The starting design is a 91-residue minibinder that lays three helices and a short strand against its target, the eukaryotic U6 snRNA-associated Sm-like protein LSm3. All structures and binding effects described here come from computation, not from measurement.

Target sequence: MTEEKEAAPIVLGTTVEEPLDLIRLSLDERVYVKMRNDREIRGRLHAFDQHLNMVLAQAEETVTRVEMDEESFEQVYRQTKRNIPMVFVRGDCVILVSPPMRT

Starting design: SISVKEALLRGVSGGPVEDAKYAADSLISMLEQEKDLPEEFKEIFKSIDWEELLEAIIENLEEEGYLEITEENAEEIDEFLEKVEEAQENQ

This is the structural model for those sequences.
């Protein structure tokens, strides 16, 4: 029983290129990509390079933003999801990459 | 044939033409790595229209307000597209 260790998140910095072998293991699998600016993308990893730029297919992008509720004057978080047949993810924008969690 | 309609490009850059150049250089780098991949992944690579992908990235930059294509930069952008097309044909 080793399901909680199937895939470790890969945390990327602006100049980090060390985890290429871990990314290669995710080729042709669905990955979760946490990006800067409150973006998340889930998609099938089709290609990557040494800078961890990635091309994802059958992707779902989720963007979270904060809005002010005029009635309560409280901040509310609003998410917009969109399906993208193919997306290029710039490695500089990536905070972490992981396989999707099983549920 | 996978349809390449949108590309998300975010990050630290020198500007929107620099972002398009970065994308082009990155796609070329990915194409160069294809030769070392198992045959099944090569079929996936061939199913992607890489020049169309760069076009979609550029359109996304315009939609997001980061890029305005002008007479001054149009020639550079065309060069990026040509280089990606050439790299795709050489693979």
């Amino acid at each position: 029983m080793t399901e909680e260790k199937e895939a470790a998140p890969i945390v990327l910095g602006t100049t980090v290129e060390e985890p290429l072998d871990l990314i290669r293991l995710s080729l042709d699998e669905r990955v979760y990509v946490k990006m800067r600016n409150d973006r998340e993308i889930r998609g099938r990893l089709h290609a990557f390079d040494q800078h961890l730029n990635m091309v994802l297919a059958q992707a779902e992008e989720t963007v979270t933003r904060v809005e002010m509720d005029e009635e309560s004057f409280e901040q509310v978080y609003r998410q917009t999801k969109r399906n993208i047949p193919m997306v290029f993810v710039r490695g500089d924008c990536v905070i972490l990459v992981s396989p999707p969690m099983r549920t | 044939s996978i349809s390449v309609k949108e590309a998300l490009l975010r990050g630290v850059s020198g500007g929107p033409v620099e972002d398009a150049k970065y994308a082009a250089d990155s796609l070329i780098s990915m194409l160069e790595q294809e030769k070392d991949l198992p045959e099944e992944f090569k079929e996936i690579f061939k199913s992607i229209d890489w020049e169309e992908l760069l076009e979609a990235i550029i359109e996304n930059l315009e939609e997001e307000g980061y890029l305005e294509i002008t007479e001054e930069n149009a020639e550079e952008i065309d060069e990026f597209l040509e280089k990606v097309e050439e790299a795709q044909e050489n693979q």

The binder's first helix crosses the target's sheet. Its Met30 rests among target Ala47, Phe48, Asp49, Asn53, Met54 and Val55, its Tyr22 and Ser26 hydrogen bond to target Asn53, and its Asp19 forms a salt bridge with target Arg90. The second helix covers target Leu27, Asp28, His46 and Ala47, while the third meets target Val55, Met86 and Phe88. In the strand, binder Leu8 pairs with the backbone of target Phe88. Each mutant is made from, and compared with, the best design so far, called the baseline.

When Tyr22 to Phe and Met30 to Phe are modeled together, the complex is strongly destabilized. No reliable placement of the binder emerges. Phe22 lacks the hydroxyl that can bond to target Asn53, and Phe30 puts a rigid ring where a flexible chain lay against the sheet. Either could be responsible.

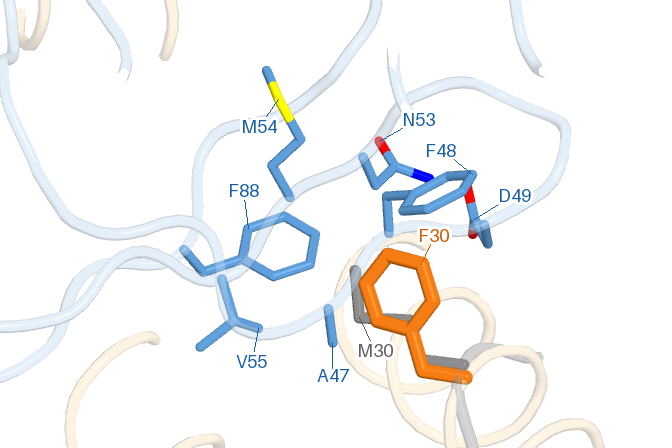
Met30 to Phe near target Ala47, Asn53, Val55 and Phe88, with the old side chain gray, the new one orange and target residues blue. Dashes in these pictures mark polar contacts in a single prediction; a bond that most other predictions lack is treated as absent in the text.

Binding is next evaluated for Tyr22 to Pro with Ile48 to Tyr, a pair predicted to hurt it badly. The bound arrangement becomes uncertain. Proline removes the ring that lay against target Asn53 and Arg90 and probably distorts the first helix, while Tyr48 may be too bulky beside target His46.

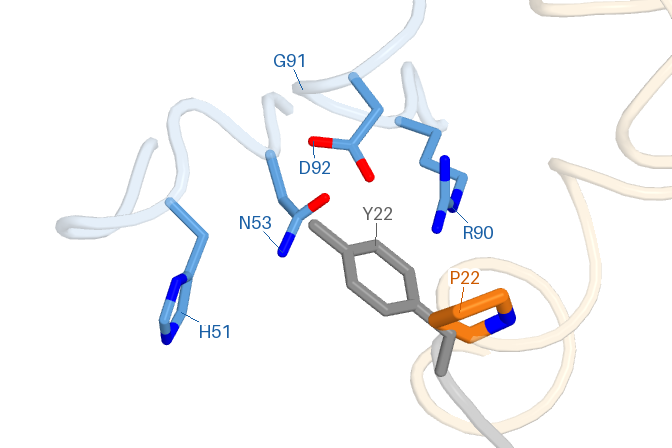
Tyr22 to Pro, shown with target His51, Asn53 and Arg90.

Leu27 to Tyr with Ser29 to His is a large predicted loss for binding. In the baseline, binder Leu27 leans on target Phe88, and Ser29 only grazes target Asp49 and Gln50. Crowding by the larger, more polar tyrosine is plausible, but the mutant gives no dependable structure to check.

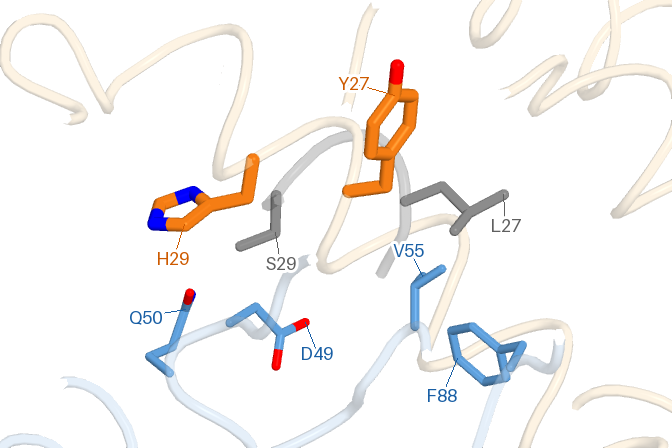
Leu27 to Tyr and Ser29 to His, with target Asp49, Gln50, Val55 and Phe88.

Against the baseline, Ala7 to Ile computes as better, and it is carried forward. Ala7 only brushes target Met86, and Ile7 holds no lasting contact, so the side chain's own contacts do not explain the gain. Binder Ala23 newly meets target Phe88, which suggests an indirect effect on seating.

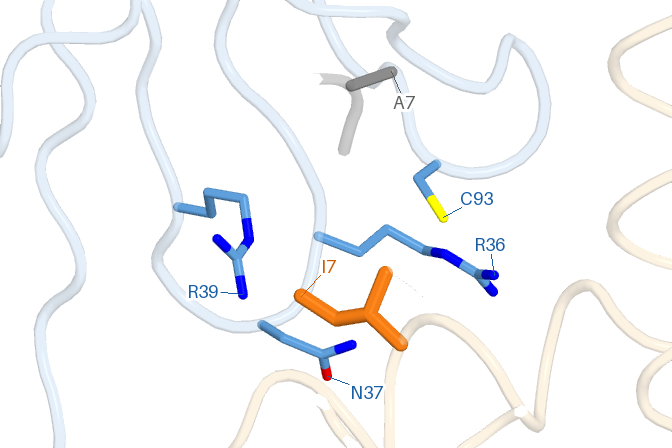
Ala7 to Ile, shown with target Arg36, Asn37, Arg39 and Cys93.

Once Met30 to Leu is in the sequence, predicted affinity is far lower. Met30 had been nestled among target Ala47, Phe48, Asn53, Met54, Val55 and Phe88, and without it the binder has no clear seat. Leucine is also hydrophobic, so the site probably needs methionine's slender, flexible shape, which phenylalanine lacks too.

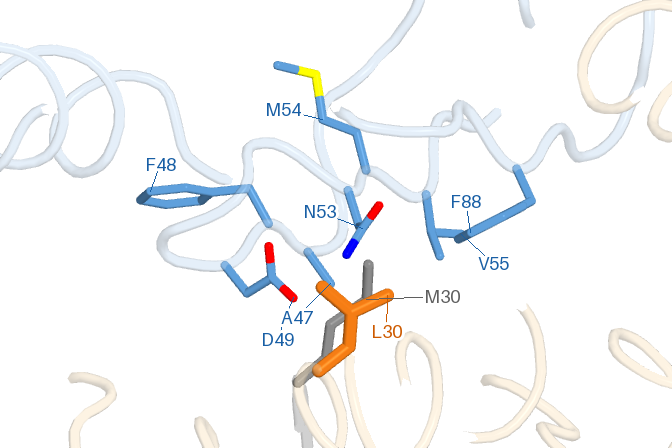
Met30 to Leu among target Ala47, Phe48, Asn53, Met54, Val55 and Phe88.

Modeling Ile57 to Met greatly destabilizes the complex. Ile57 reaches from the binder's third helix to target Phe88, whereas the mutant cannot be placed with confidence. A branched side chain may support this contact, or the binder's own core, better than a long, flexible one.

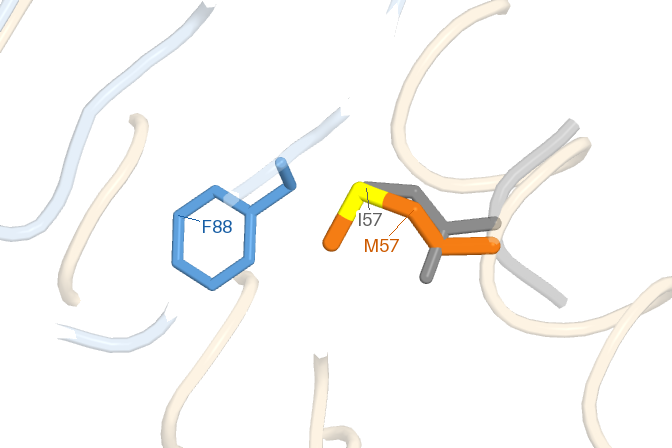
Ile57 to Met beside target Phe88.

Evaluated together, Arg10 to Leu and Glu40 to Asp hurt predicted binding. Arg10 only skims target Arg36 and Asp92, while Leu10 settles against target Met35, Arg39, Ile41 and Val89. Binder Leu8 gains target Ile84, but binder Leu53 loses target Met86, and position 40 has no steady contact in either form. The added packing does not yield a better design, for reasons the contacts leave unclear.

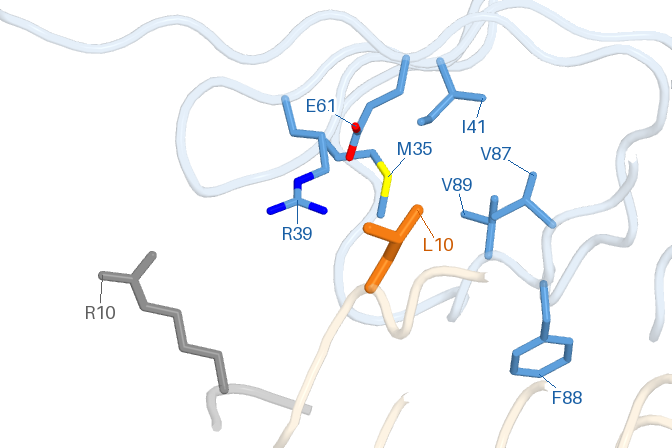
Arg10 to Leu, with target Met35, Arg39, Ile41 and Val89.

Ser29 to Pro is a heavy loss for modeled binding. The light contact with target Asp49 and Gln50 disappears and the binder shifts. Its Ser26 loses a hydrogen bond to target Asp49 and its Met30 leaves target Val55, although new contacts form with target Phe48 and His46. Proline probably disturbs the helix right beside Met30.

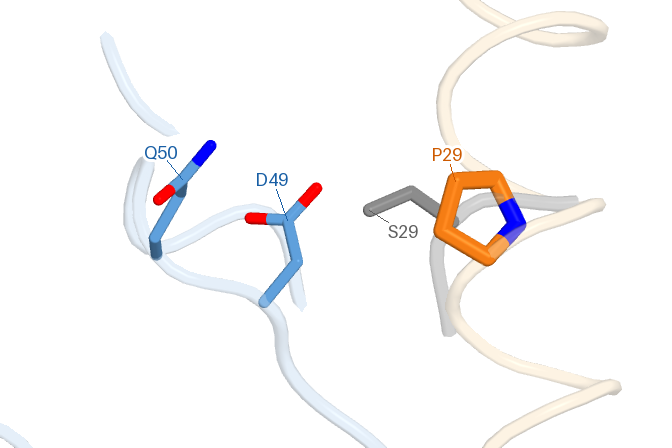
Ser29 to Pro beside target Asp49 and Gln50.

Compared with the baseline, Phe45 to Trp with Leu53 to Val is predicted to be far worse. Binder Phe45 had covered target Ala47, and binder Leu53 had touched target Val55 and Met86. Tryptophan may overfill one site and valine underfill the other, though there is no trustworthy model of the complex to say which.

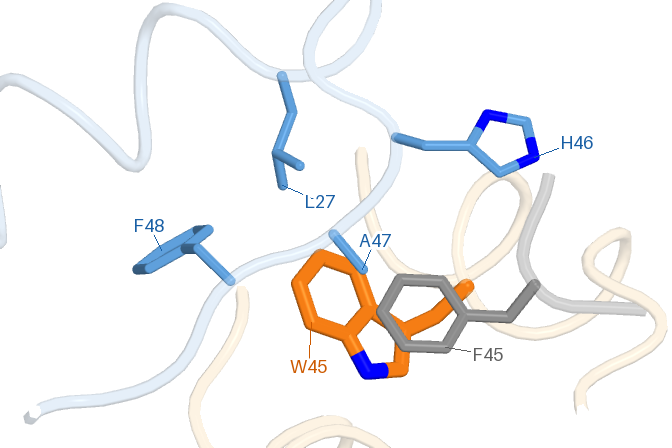
Phe45 to Trp, with target Leu27, His46, Ala47 and Phe48.

With Ile57 to Lys in place, affinity is expected to be much lower. The binder finds no well-defined position. Putting a charge where isoleucine met target Phe88 is probably costly, and lysine, like methionine, is long and unbranched.

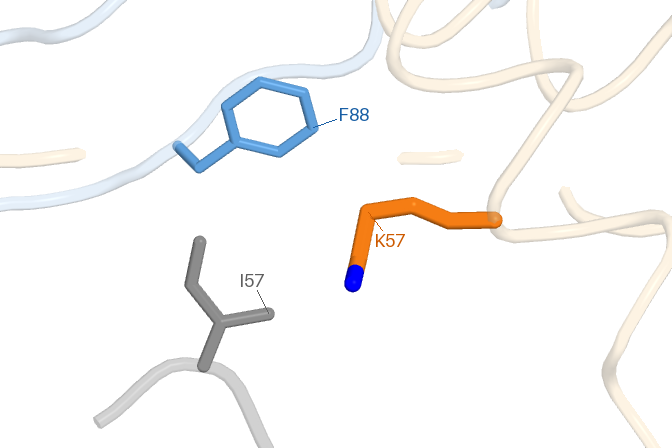
Ile57 to Lys beside target Phe88.

When Phe41 to Tyr and Glu51 to Gly are modeled, the complex is stabilized, and both join the baseline. Tyr41 touches target Leu27 and Asp28 as phenylalanine did, and binder position 51 makes no steady contact before or after. The binder shifts, and its Leu53 loses target Met86. A hydroxyl may suit this partly polar edge, but the contacts give no clear cause and neither mutation is tested alone.

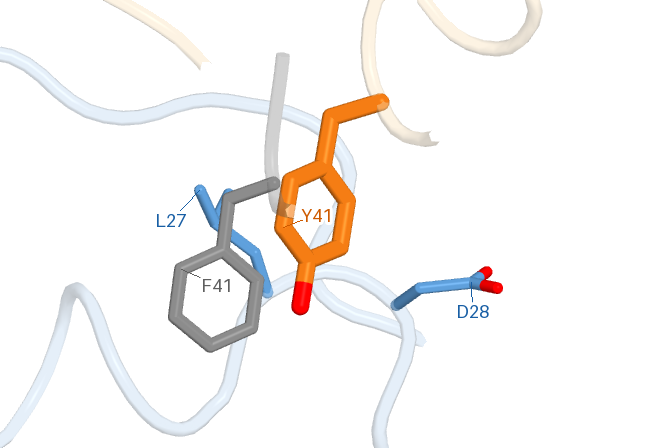
Phe41 to Tyr beside target Leu27 and Asp28.

Binding is evaluated for Leu8 to Ile, Arg10 to Ile and Ile44 to Val, which together are predicted to hurt it. Ile8 grazes target Phe88 and Arg90, whereas Leu8 has no steady partner in this baseline. Ile10 trades a faint contact with target Asp92 for a backbone hydrogen bond to target Arg36. The shorter Val44 keeps target His46 but loses Asp28, and the binder moves, taking its Met30 off target Asp49. These losses may outweigh the small gains along the strand.

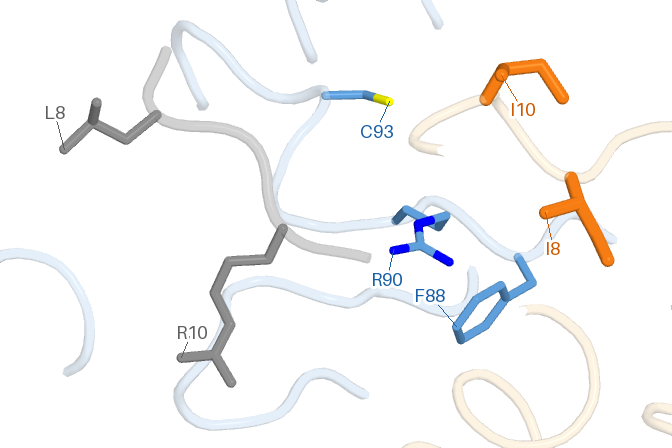
Leu8 to Ile and Arg10 to Ile, with target Phe88, Arg90 and Cys93.

The combination of Ile7 back to Ala, Leu8 to Ile and Ile57 to Leu is a predicted gain for binding and becomes the baseline. The binder repositions, and its previously unengaged position 8 now touches target Ile84 and Val87 and pairs with the backbone of target Met86 and Phe88. Binder Ala7 and Val4 gain target Met86, Glu6 gains target Pro85 and Leu9 gains target Phe88, while binder Ile48 loses target Met86. Leu57, still branched and nonpolar, keeps its contact with target Phe88.

Better strand pairing is a likely explanation, since isoleucine favors an extended backbone. However, Ile8 did not pair this way in the previous mutant, so its effect appears to depend on the accompanying sequence.

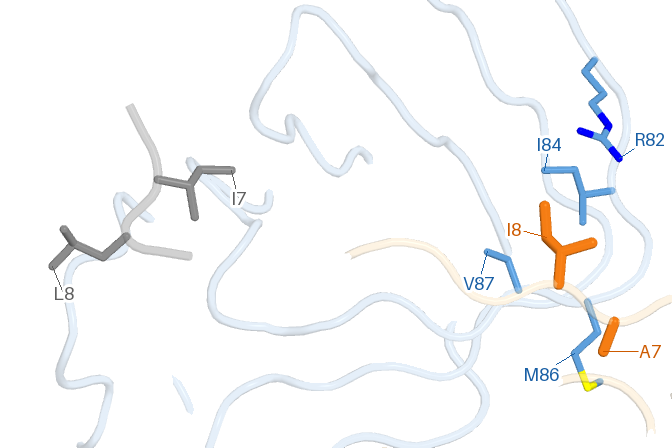
Leu8 to Ile and Ile7 to Ala, with target Arg82, Ile84, Met86 and Val87.

Once Val4 to Leu and Gly11 to Asn are introduced, computed affinity falls sharply. In the baseline, Val4 rests on target Met86 and Gly11 lightly touches target Met35, Arg90 and Cys93. The mutant has no convincing bound structure. Glycine may allow a close approach or a turn at the strand's end, though Leu4 could also contribute.

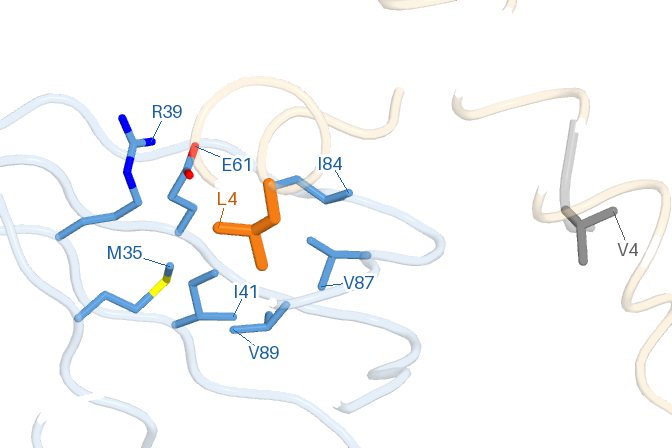
Val4 to Leu, shown with target Met35, Ile41, Ile84 and Val87.

Modeled together, Gly11 to Leu and Asp19 to Met severely destabilize the complex. The binder's placement is again unresolved. Methionine cannot replace the salt bridge from Asp19 to target Arg90, and leucine adds bulk where glycine passed that same arginine. This fits a need for glycine at position 11 without isolating it.

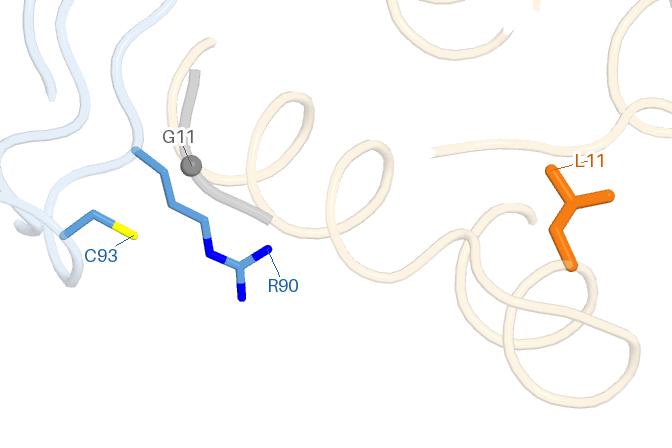
Gly11 to Leu beside target Arg90 and Cys93.

Evaluated as a set, Glu6 to Thr, Tyr22 to Leu and Leu27 to Phe hurt predicted binding. Leu22 touches target Phe88 and Arg90 but gives up the hydrogen bond to target Asn53, which binder Ser26 also loses. Thr6 exchanges packing against target Pro85 for glancing contacts nearby, and binder Ala7 and Arg10 come off target Met86 and Met35, respectively. Phe27 still meets target Phe88. The missing bonds to Asn53 are one plausible cause, and looser packing around the strand is another.

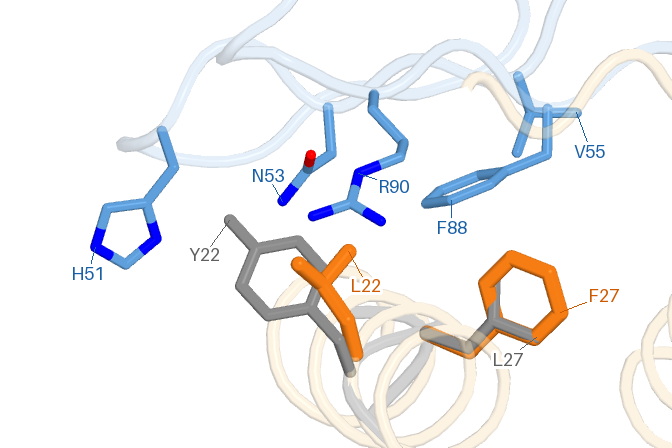
Tyr22 to Leu and Leu27 to Phe, with target Asn53, Val55, Phe88 and Arg90.

Set against the baseline, Glu34 to Ala with Ile44 to Leu computes as better, and both are kept. Leu44 retains the packing against target Asp28 and His46 and adds a backbone hydrogen bond to His46. Binder Leu37, Ile48 and Trp50 gain target Leu27, Met86 and His46, respectively, while binder Val4, Arg10 and Tyr41 lose target Met86, Met35 and Asp28. The region around the second helix seems to sit more snugly. Position 34 has no steady contact either way, but alanine could help indirectly.

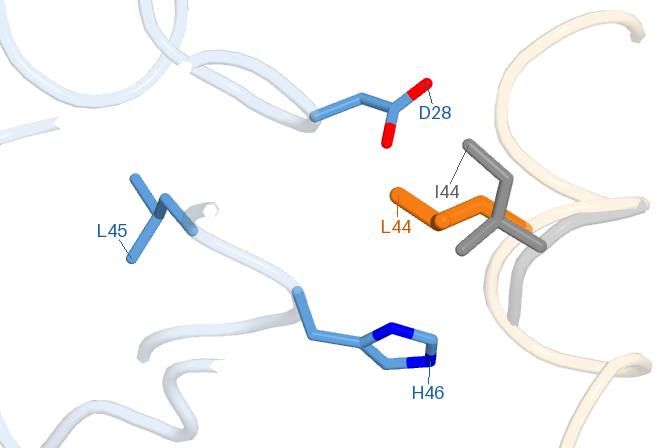
Ile44 to Leu, with target Asp28, Leu45 and His46.

With Leu44 to Asn in the sequence, predicted affinity is about unchanged, and the baseline keeps leucine. Asn44 replaces leucine's packing and its bond to target His46 with a hydrogen bond to target Asp28. Binder Arg10 regains target Met35 as binder Leu37 loses target Leu27. At this partly polar site, a hydrogen bond can apparently stand in for packing.

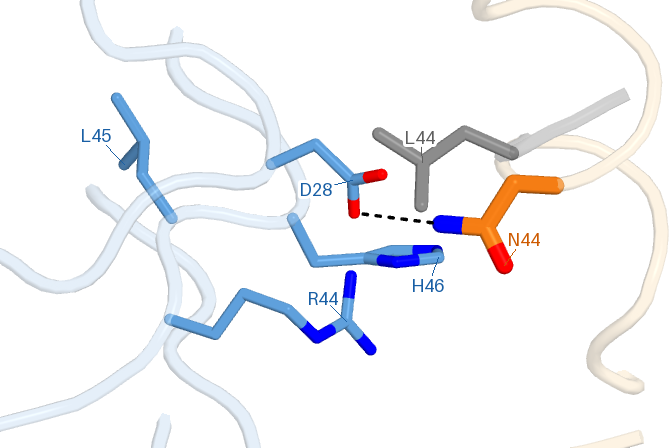
Leu44 to Asn, with target Asp28, Arg44, Leu45 and His46.

The best design overall carries Leu8 to Ile, Glu34 to Ala, Phe41 to Tyr, Ile44 to Leu, Glu51 to Gly and Ile57 to Leu, with position 7 returned to alanine. It is predicted to bind far better than the starting design, and its interface is modeled with confidence.

Final design: SISVKEAILRGVSGGPVEDAKYAADSLISMLEQAKDLPEEYKELFKSIDWGELLEALIENLEEEGYLEITEENAEEIDEFLEKVEEAQENQ

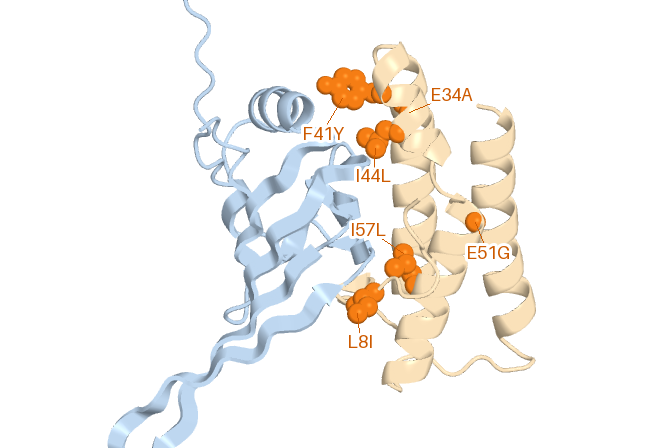
The whole final complex, with the target pale blue, the binder pale orange and side chains that differ from the start as orange spheres.

The predictions favor a binder that surrounds target Phe88 with closely fitted, mostly nonpolar side chains, here Leu9, Ala23, Ser26, Leu27, Met30 and Leu57. The clearest preferences are methionine at binder position 30, where even leucine is a large loss, and a branched hydrophobic residue at 57, where isoleucine and leucine serve but methionine and lysine do not. Beside this patch, the favored designs keep hydrogen bonds from Tyr22 and Ser26 to target Asn53, the salt bridge from Asp19 to target Arg90, and glycine at 11. Support for these is less direct, since it comes from combined mutations.

At one side, the models favor a binder strand paired with the backbone of target Met86, Phe88 and Arg90. Binder Ile8 and Arg10 supply this pairing, and Arg10 also forms a salt bridge with target Glu61 despite lying near target Arg39 and Arg82. At the other side, binder Leu37, Tyr41, Leu44, Phe45, Ile48 and Trp50 cover the surface around target Leu27, Asp28, His46 and Ala47, with position 44 accepting either leucine or asparagine.

The predictions argue against proline in the first helix and against a charge at position 57. They also suggest caution with larger rings at binder positions 27, 30, 45 and 48, shorter side chains at 44 and 53, and hydrophobic replacements for Arg10, all of which appear only in combinations predicted to bind worse.